Designing a minibinder for a mannitol-specific enzyme IIA

The target is the mannitol-specific phosphotransferase enzyme IIA component, a phosphoryl carrier in bacterial mannitol uptake. Its binding site is made of helices and loops, where a largely nonpolar surface is accompanied by polar and charged side chains.

The target sequence is: MEEIKMLFGFGKKKKAEQEAKDIKKEVVEKKPLLMKENIVLNCERMEKNDTIRKVGQILVDSGYVKEDYIEGMIARELTFSTNMGNCIALPHGTNEVKKEVLESGIAVLTFPEGTDWGGEDVKLVIGIAGVGDEHLEILANIATKLVSMEEVDKLVNGNSVDLIYDTFMKED

The starting binder, 83 residues long, is: MEKIYENENYSIYVQKKEKYDEDSGKARIMLFFFLYYEDNGEPEWDLIRTEYKEVDPEDADRVIEEIIEESLKELEEELKKKF

The two are predicted to dock like this:
Amino acid sequence: MEEIKMLFGFGKKKKAEQEAKDIKKEVVEKKPLLMKENIVLNCERMEKNDTIRKVGQILVDSGYVKEDYIEGMIARELTFSTNMGNCIALPHGTNEVKKEVLESGIAVLTFPEGTDWGGEDVKLVIGIAGVGDEHLEILANIATKLVSMEEVDKLVNGNSVDLIYDTFMKED
Amino acid sequence: MEKIYENENYSIYVQKKEKYDEDSGKARIMLFFFLYYEDNGEPEWDLIRTEYKEVDPEDADRVIEEIIEESLKELEEELKKKF
């Protein structure tokens, strides 16, 4: 898988030069990718755009994005639906609202009875914000963990904040 | 990642991962399709499709090729509407 090394190698090398200087600052200011408070279990069926606004508002309230990011998430859904199969949706913003991202992070909603995502139901909705190109890495890592309905059902039916947190925060 | 298509407006890349599942005796194939394009002179990447399949290990390479060909055809139709 040389393509992964290319992306991570390029960004990692450049980032390492900066990190020698900035590590102390990032430790003080950096938020984790996922906070347990940003996991909301057992959501009731909602309209798609209301769901995007709900998960986006969590990212706003927890300090990952500014408010204008939410409308960017709505707009991004119009270009290509973020329904990735296996009953998951990964709403995130357009390139234009990238500047509204303060910290990379995610928020997670579960819908045991499903919610509409363009005529198909999804059960797991993960709102994503990434600084710079970090959204690409975040999207790929999430998709790697959710490759089958069995894995999605485990998270949704497991009904546990800790289970979801551990799944997305565990290193591969 | 491997570039599988490009034109003047965008490129499509695929990343593949394959893992043998000892319990089932199957190969688990995961394919991630990334869209690359420029927005106001800045490079942008998006994950636009994922594909997952379990196959007999001897079929993995063939199935990967089939998934890529079918997915690219569908993505080209979708992207014509947007670009």

All structures and outcomes here are computed rather than measured, with effects on binding inferred from models of the complex.

The binder initially engages mainly through strands 3 and 4. Its Phe32, Phe34, Trp45 and Leu47 cover the target's helical stretch from Leu136 to Thr144, while its Asp46 and Arg28 form salt bridges. Each candidate is built on, and compared with, the best design so far, called the reference.

What does Tyr52Trp do on the binder's strand 4? It is predicted to be harmless but no help, so the starting design remains the reference. Tyrosine rests against target Val147. The larger tryptophan keeps that contact, reaches target Ser148 and hydrogen-bonds to the Val147 backbone. However, hydrogen bonds to target His92 and His135 disappear elsewhere, which may cancel the local gain.

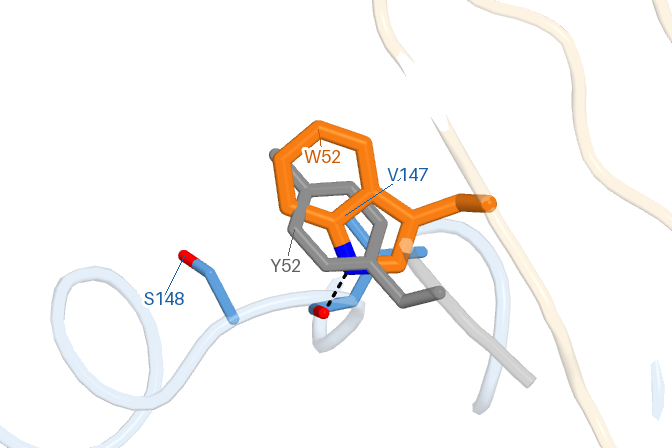
Tyr52Trp near target Val147 and Ser148, with the old side chain gray, the new one orange and target residues blue. These views use one predicted model apiece and draw its polar contacts as dashes; a bond that most other predictions lack is treated as absent in the text.

How does Arg28Tyr, on strand 3, fare? This candidate is predicted to bind better and becomes the reference. The arginine's salt bridge with target Glu151 gives way to a ring lying against target Val147. The binder also shifts, bringing its Ile48 onto target Phe80 and its Tyr52 onto target Ala143, with a hydrogen bond to the alanine's backbone. The added nonpolar contact and new seating seem to be worth more than the charge pair.

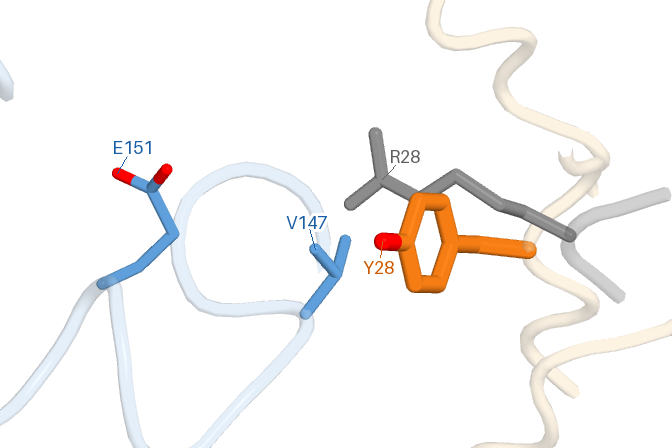
Arg28Tyr beside target Val147 and Glu151.

What happens with Asp46Asn on strand 4? The modelled interface deteriorates. Aspartate forms a salt bridge with target Arg76 and a hydrogen bond with target His92, whereas asparagine merely touches Arg76. The binder moves, also losing hydrogen bonds to target His135 and Ala143. Because the two side chains are nearly the same size, the missing negative charge is a likely cause.

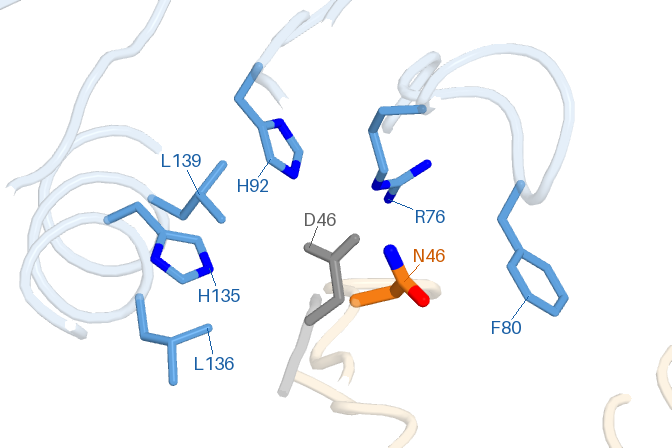
Asp46Asn among target Arg76, His92 and His135.

And Asp46Glu, at the same position? The predicted effect is negative. Glutamate lies against target Arg76 and Phe80 and hydrogen-bonds to target Thr79, but makes neither the salt bridge nor the bond to His92. Charge alone is apparently insufficient: one extra methylene seems to carry the carboxylate past the spot where it can engage both partners.

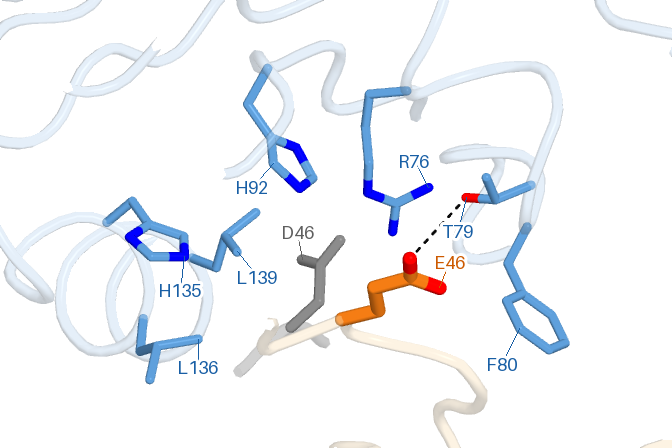
Asp46Glu with target Arg76, Thr79, Phe80 and His92.

What comes of Phe34Glu on strand 3? The candidate is predicted to bind worse. Phenylalanine sits against target Leu136, which glutamate only grazes. A leucine side chain offers nothing to a carboxylate, so the change probably gives up hydrophobic contact without compensation.

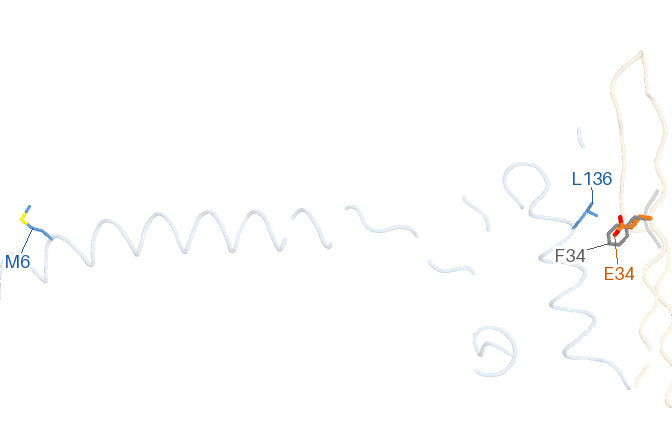
Phe34Glu near target Met6 and Leu136.

How does the complex respond to Tyr52Val? This change is predicted to destabilize it. In the reference, tyrosine spans target Asn86, Ala143 and Val147 and bonds to the Ala143 backbone. Valine reaches only Val147, and binder Leu47 loses touch with target Met84. Although nonpolar, valine appears too short to cover this surface.

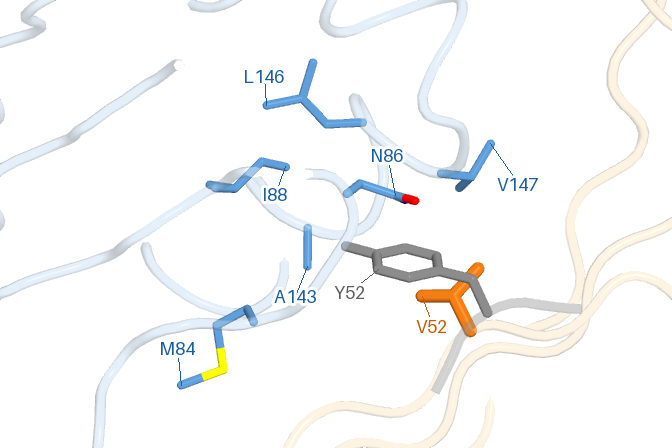
Tyr52Val amid target Met84, Asn86, Ala143 and Val147.

What about Asp46Ser? It is predicted to be very harmful. The small, neutral serine makes only glancing contact with target Arg76 and Phe80, replacing neither of aspartate's polar links. Binder Phe32 also parts from target Ala140 and Thr144, and binder Leu47 from target Leu139. This spread into the nonpolar contacts may explain the size of the loss.

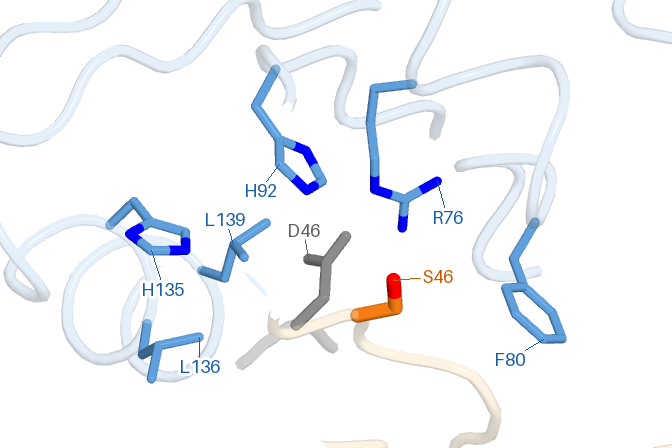
Asp46Ser with target Arg76, Phe80, His92 and Leu139.

Where does Phe34Arg leave the design? The modelled interface deteriorates. Arginine still lies against target Leu136, but binder Phe32 loses target Thr144, and the backbone of binder Trp45 loses its hydrogen bond to target His135. With both an acid and a base faring worse than phenylalanine, the position seems to prefer an uncharged, hydrophobic side chain.

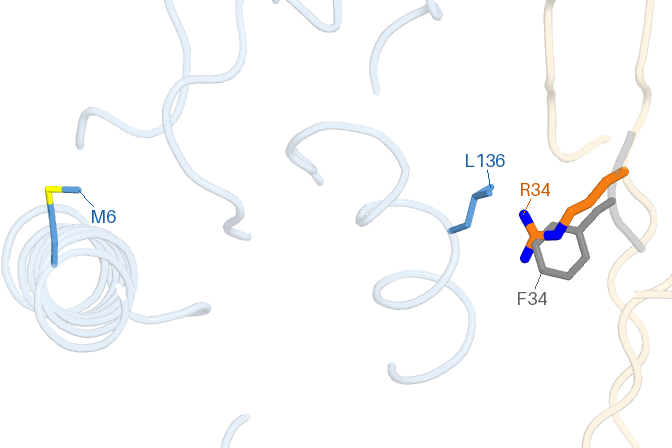
Phe34Arg beside target Met6 and Leu136.

What is the effect of Thr50Asp on strand 4? The candidate is predicted to bind far worse. Threonine nestles against target Met84, while with aspartate the binder cannot be placed reliably, so there are no new contacts to interpret. Burying a charge beside methionine could be costly, and aspartate generally suits strands less well than threonine, but both explanations are conjecture.

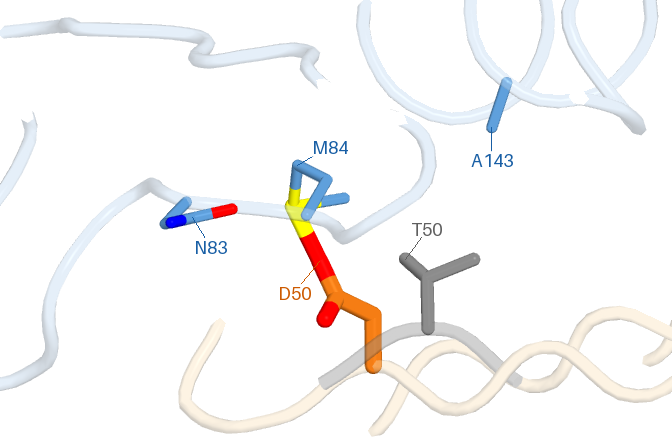
Thr50Asp near target Asn83, Met84 and Ala143.

How does Leu47Met, also on strand 4, turn out? The modelled interface improves greatly, and the change joins Arg28Tyr in a new reference. Like leucine, methionine touches target Met84 and Leu139, with its backbone hydrogen-bonded to target Arg76. Elsewhere, binder Lys17 gains contact with target Thr144. The flexible, unbranched side chain may fit more snugly, though such similar contacts do not explain so large a gain.

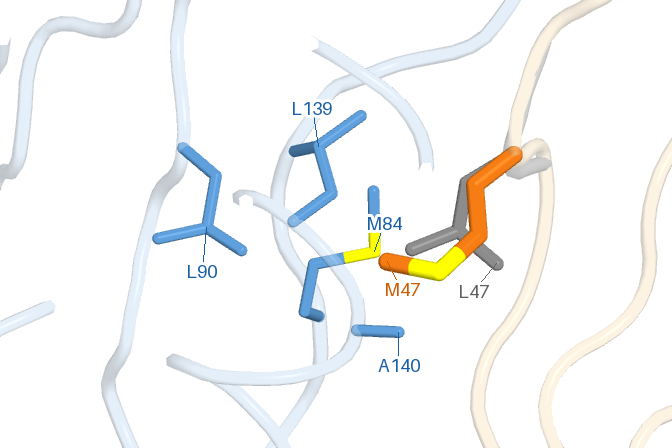
Leu47Met among target Met84, Leu90, Leu139 and Ala140.

What does Tyr52Trp do in this reference? Here it is predicted to be harmful. Tryptophan retains the hydrogen bond to the target's Ala143 backbone and spreads onto target Met84 and Gly85, but leaves target Leu146. Binder Lys17 meanwhile loses its hold on target Thr144. As before, the bulkier ring seems to gain locally at a cost elsewhere, and the balance can differ as the surrounding design changes.

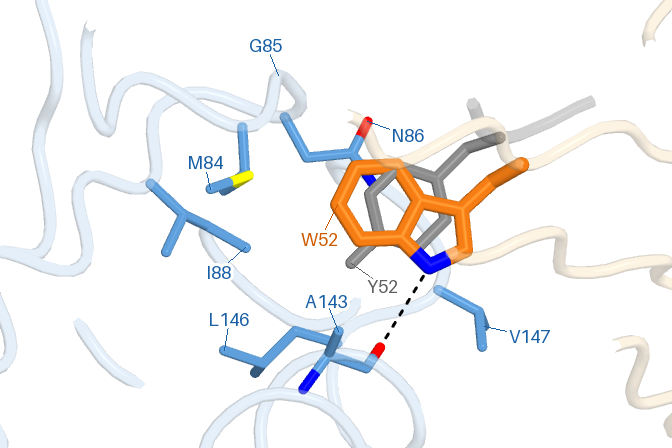
Tyr52Trp with target Met84, Gly85, Ala143 and Leu146.

What follows from Met30Phe on strand 3? It is predicted to destabilize the complex severely. Both side chains meet target Thr144 and Val147, but with phenylalanine the binder repositions. Despite some new contacts, it loses the hydrogen bonds from its Lys17 to target Thr144 and from its Met47 backbone to target Arg76. The rigid ring probably cannot settle where the pliable methionine does.

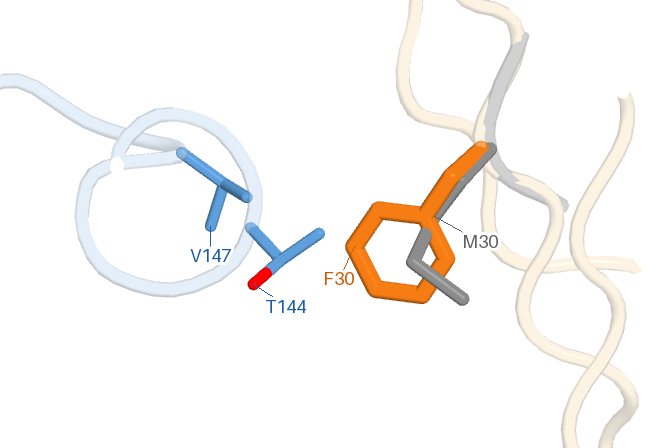
Met30Phe near target Thr144 and Val147, with the old binder laid onto the new pose.

How does Lys17Tyr, on strand 2, compare? The predicted effect is negative. Tyrosine still touches target Thr144 but lacks lysine's hydrogen bond to it. Binder Lys82 gains contacts with target Thr79 and Phe80, which apparently do not make up for that polar link.

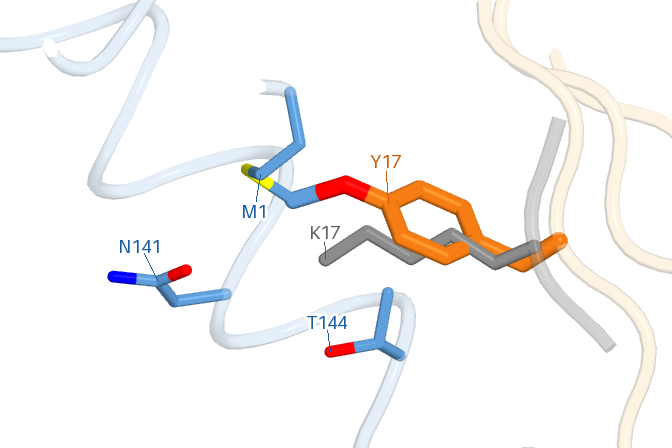
Lys17Tyr with target Met1, Asn141 and Thr144.

What happens with Tyr52Phe? The candidate is predicted to bind about as well as the reference, which stays in place. Removing the hydroxyl removes the hydrogen bond to the target's Ala143 backbone, yet the ring covers target Asn86, Ala143 and Val147. Taken with valine and tryptophan, this suggests that a ring of moderate size matters more than the bond.

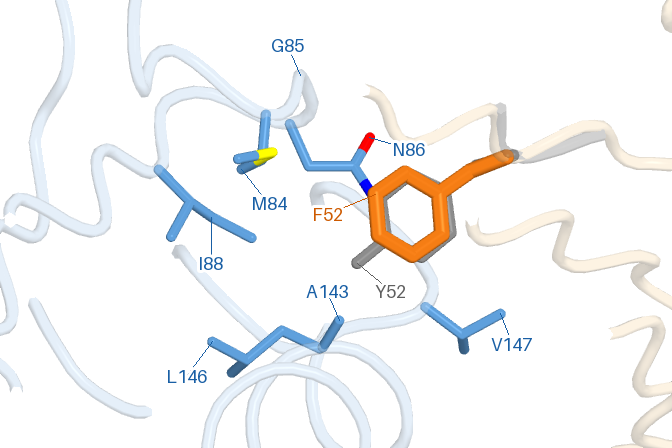
Tyr52Phe amid target Asn86, Ala143, Leu146 and Val147.

What does Asp23Ala do in a binder loop? It is predicted to be helpful and is carried forward. Aspartate has no lasting contact with the target, whereas alanine rests against target Glu150. Nearby, binder Asp21 now touches target Val147 and hydrogen-bonds to target Ser148. Removing a negative charge plausibly lets the loop approach this acidic patch, even though Asp21 ends up close to the similarly charged target Glu151.

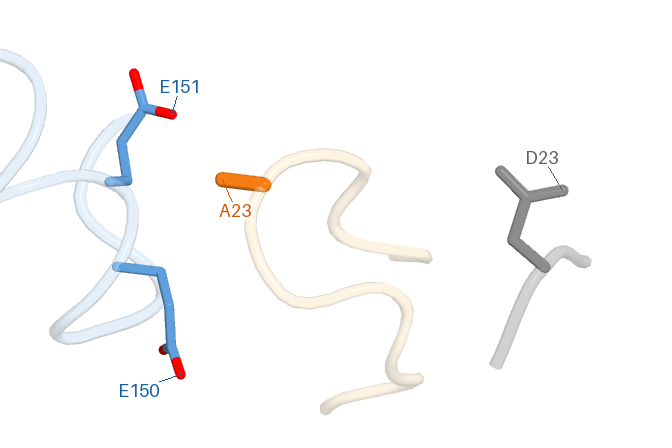
Asp23Ala beside target Glu150 and Glu151, with the old binder laid onto the new pose.

Which design is best overall? It is Asp23Ala/Arg28Tyr/Leu47Met, which is predicted to bind far better than the starting design and has a confidently modelled interface.

Its sequence is: MEKIYENENYSIYVQKKEKYDEASGKAYIMLFFFLYYEDNGEPEWDMIRTEYKEVDPEDADRVIEEIIEESLKELEEELKKKF

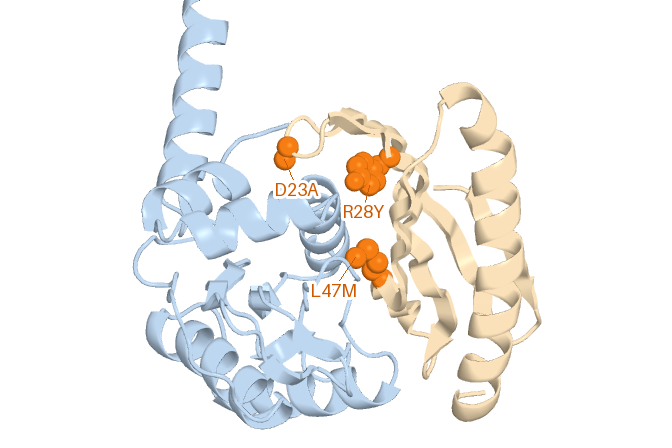
The whole final complex, with the target pale blue, the binder pale orange and the side chains of Asp23Ala/Arg28Tyr/Leu47Met as orange spheres.

What does this target want from a binder? The predictions favor a largely nonpolar strand surface with carefully sized side chains. On the binder, that means methionine at 47 against target Met84 and Leu139, methionine at 30 against target Thr144 and Val147, and phenylalanine at 34 against target Leu136. Around target Val147, they favor tyrosine at binder position 28 and tyrosine or phenylalanine at 52.

The favored polar contacts are specific. Binder position 46 needs both the charge and the short reach of aspartate to engage target Arg76 and His92, while binder Lys17 suits target Thr144 and binder Thr50 suits target Met84. Near target Glu150, a small neutral residue is preferred at binder position 23. The predictions argue against charge at binder position 34, aspartate at 50, aromatic rings at 17 or 30, and either a short or an oversized side chain at 52.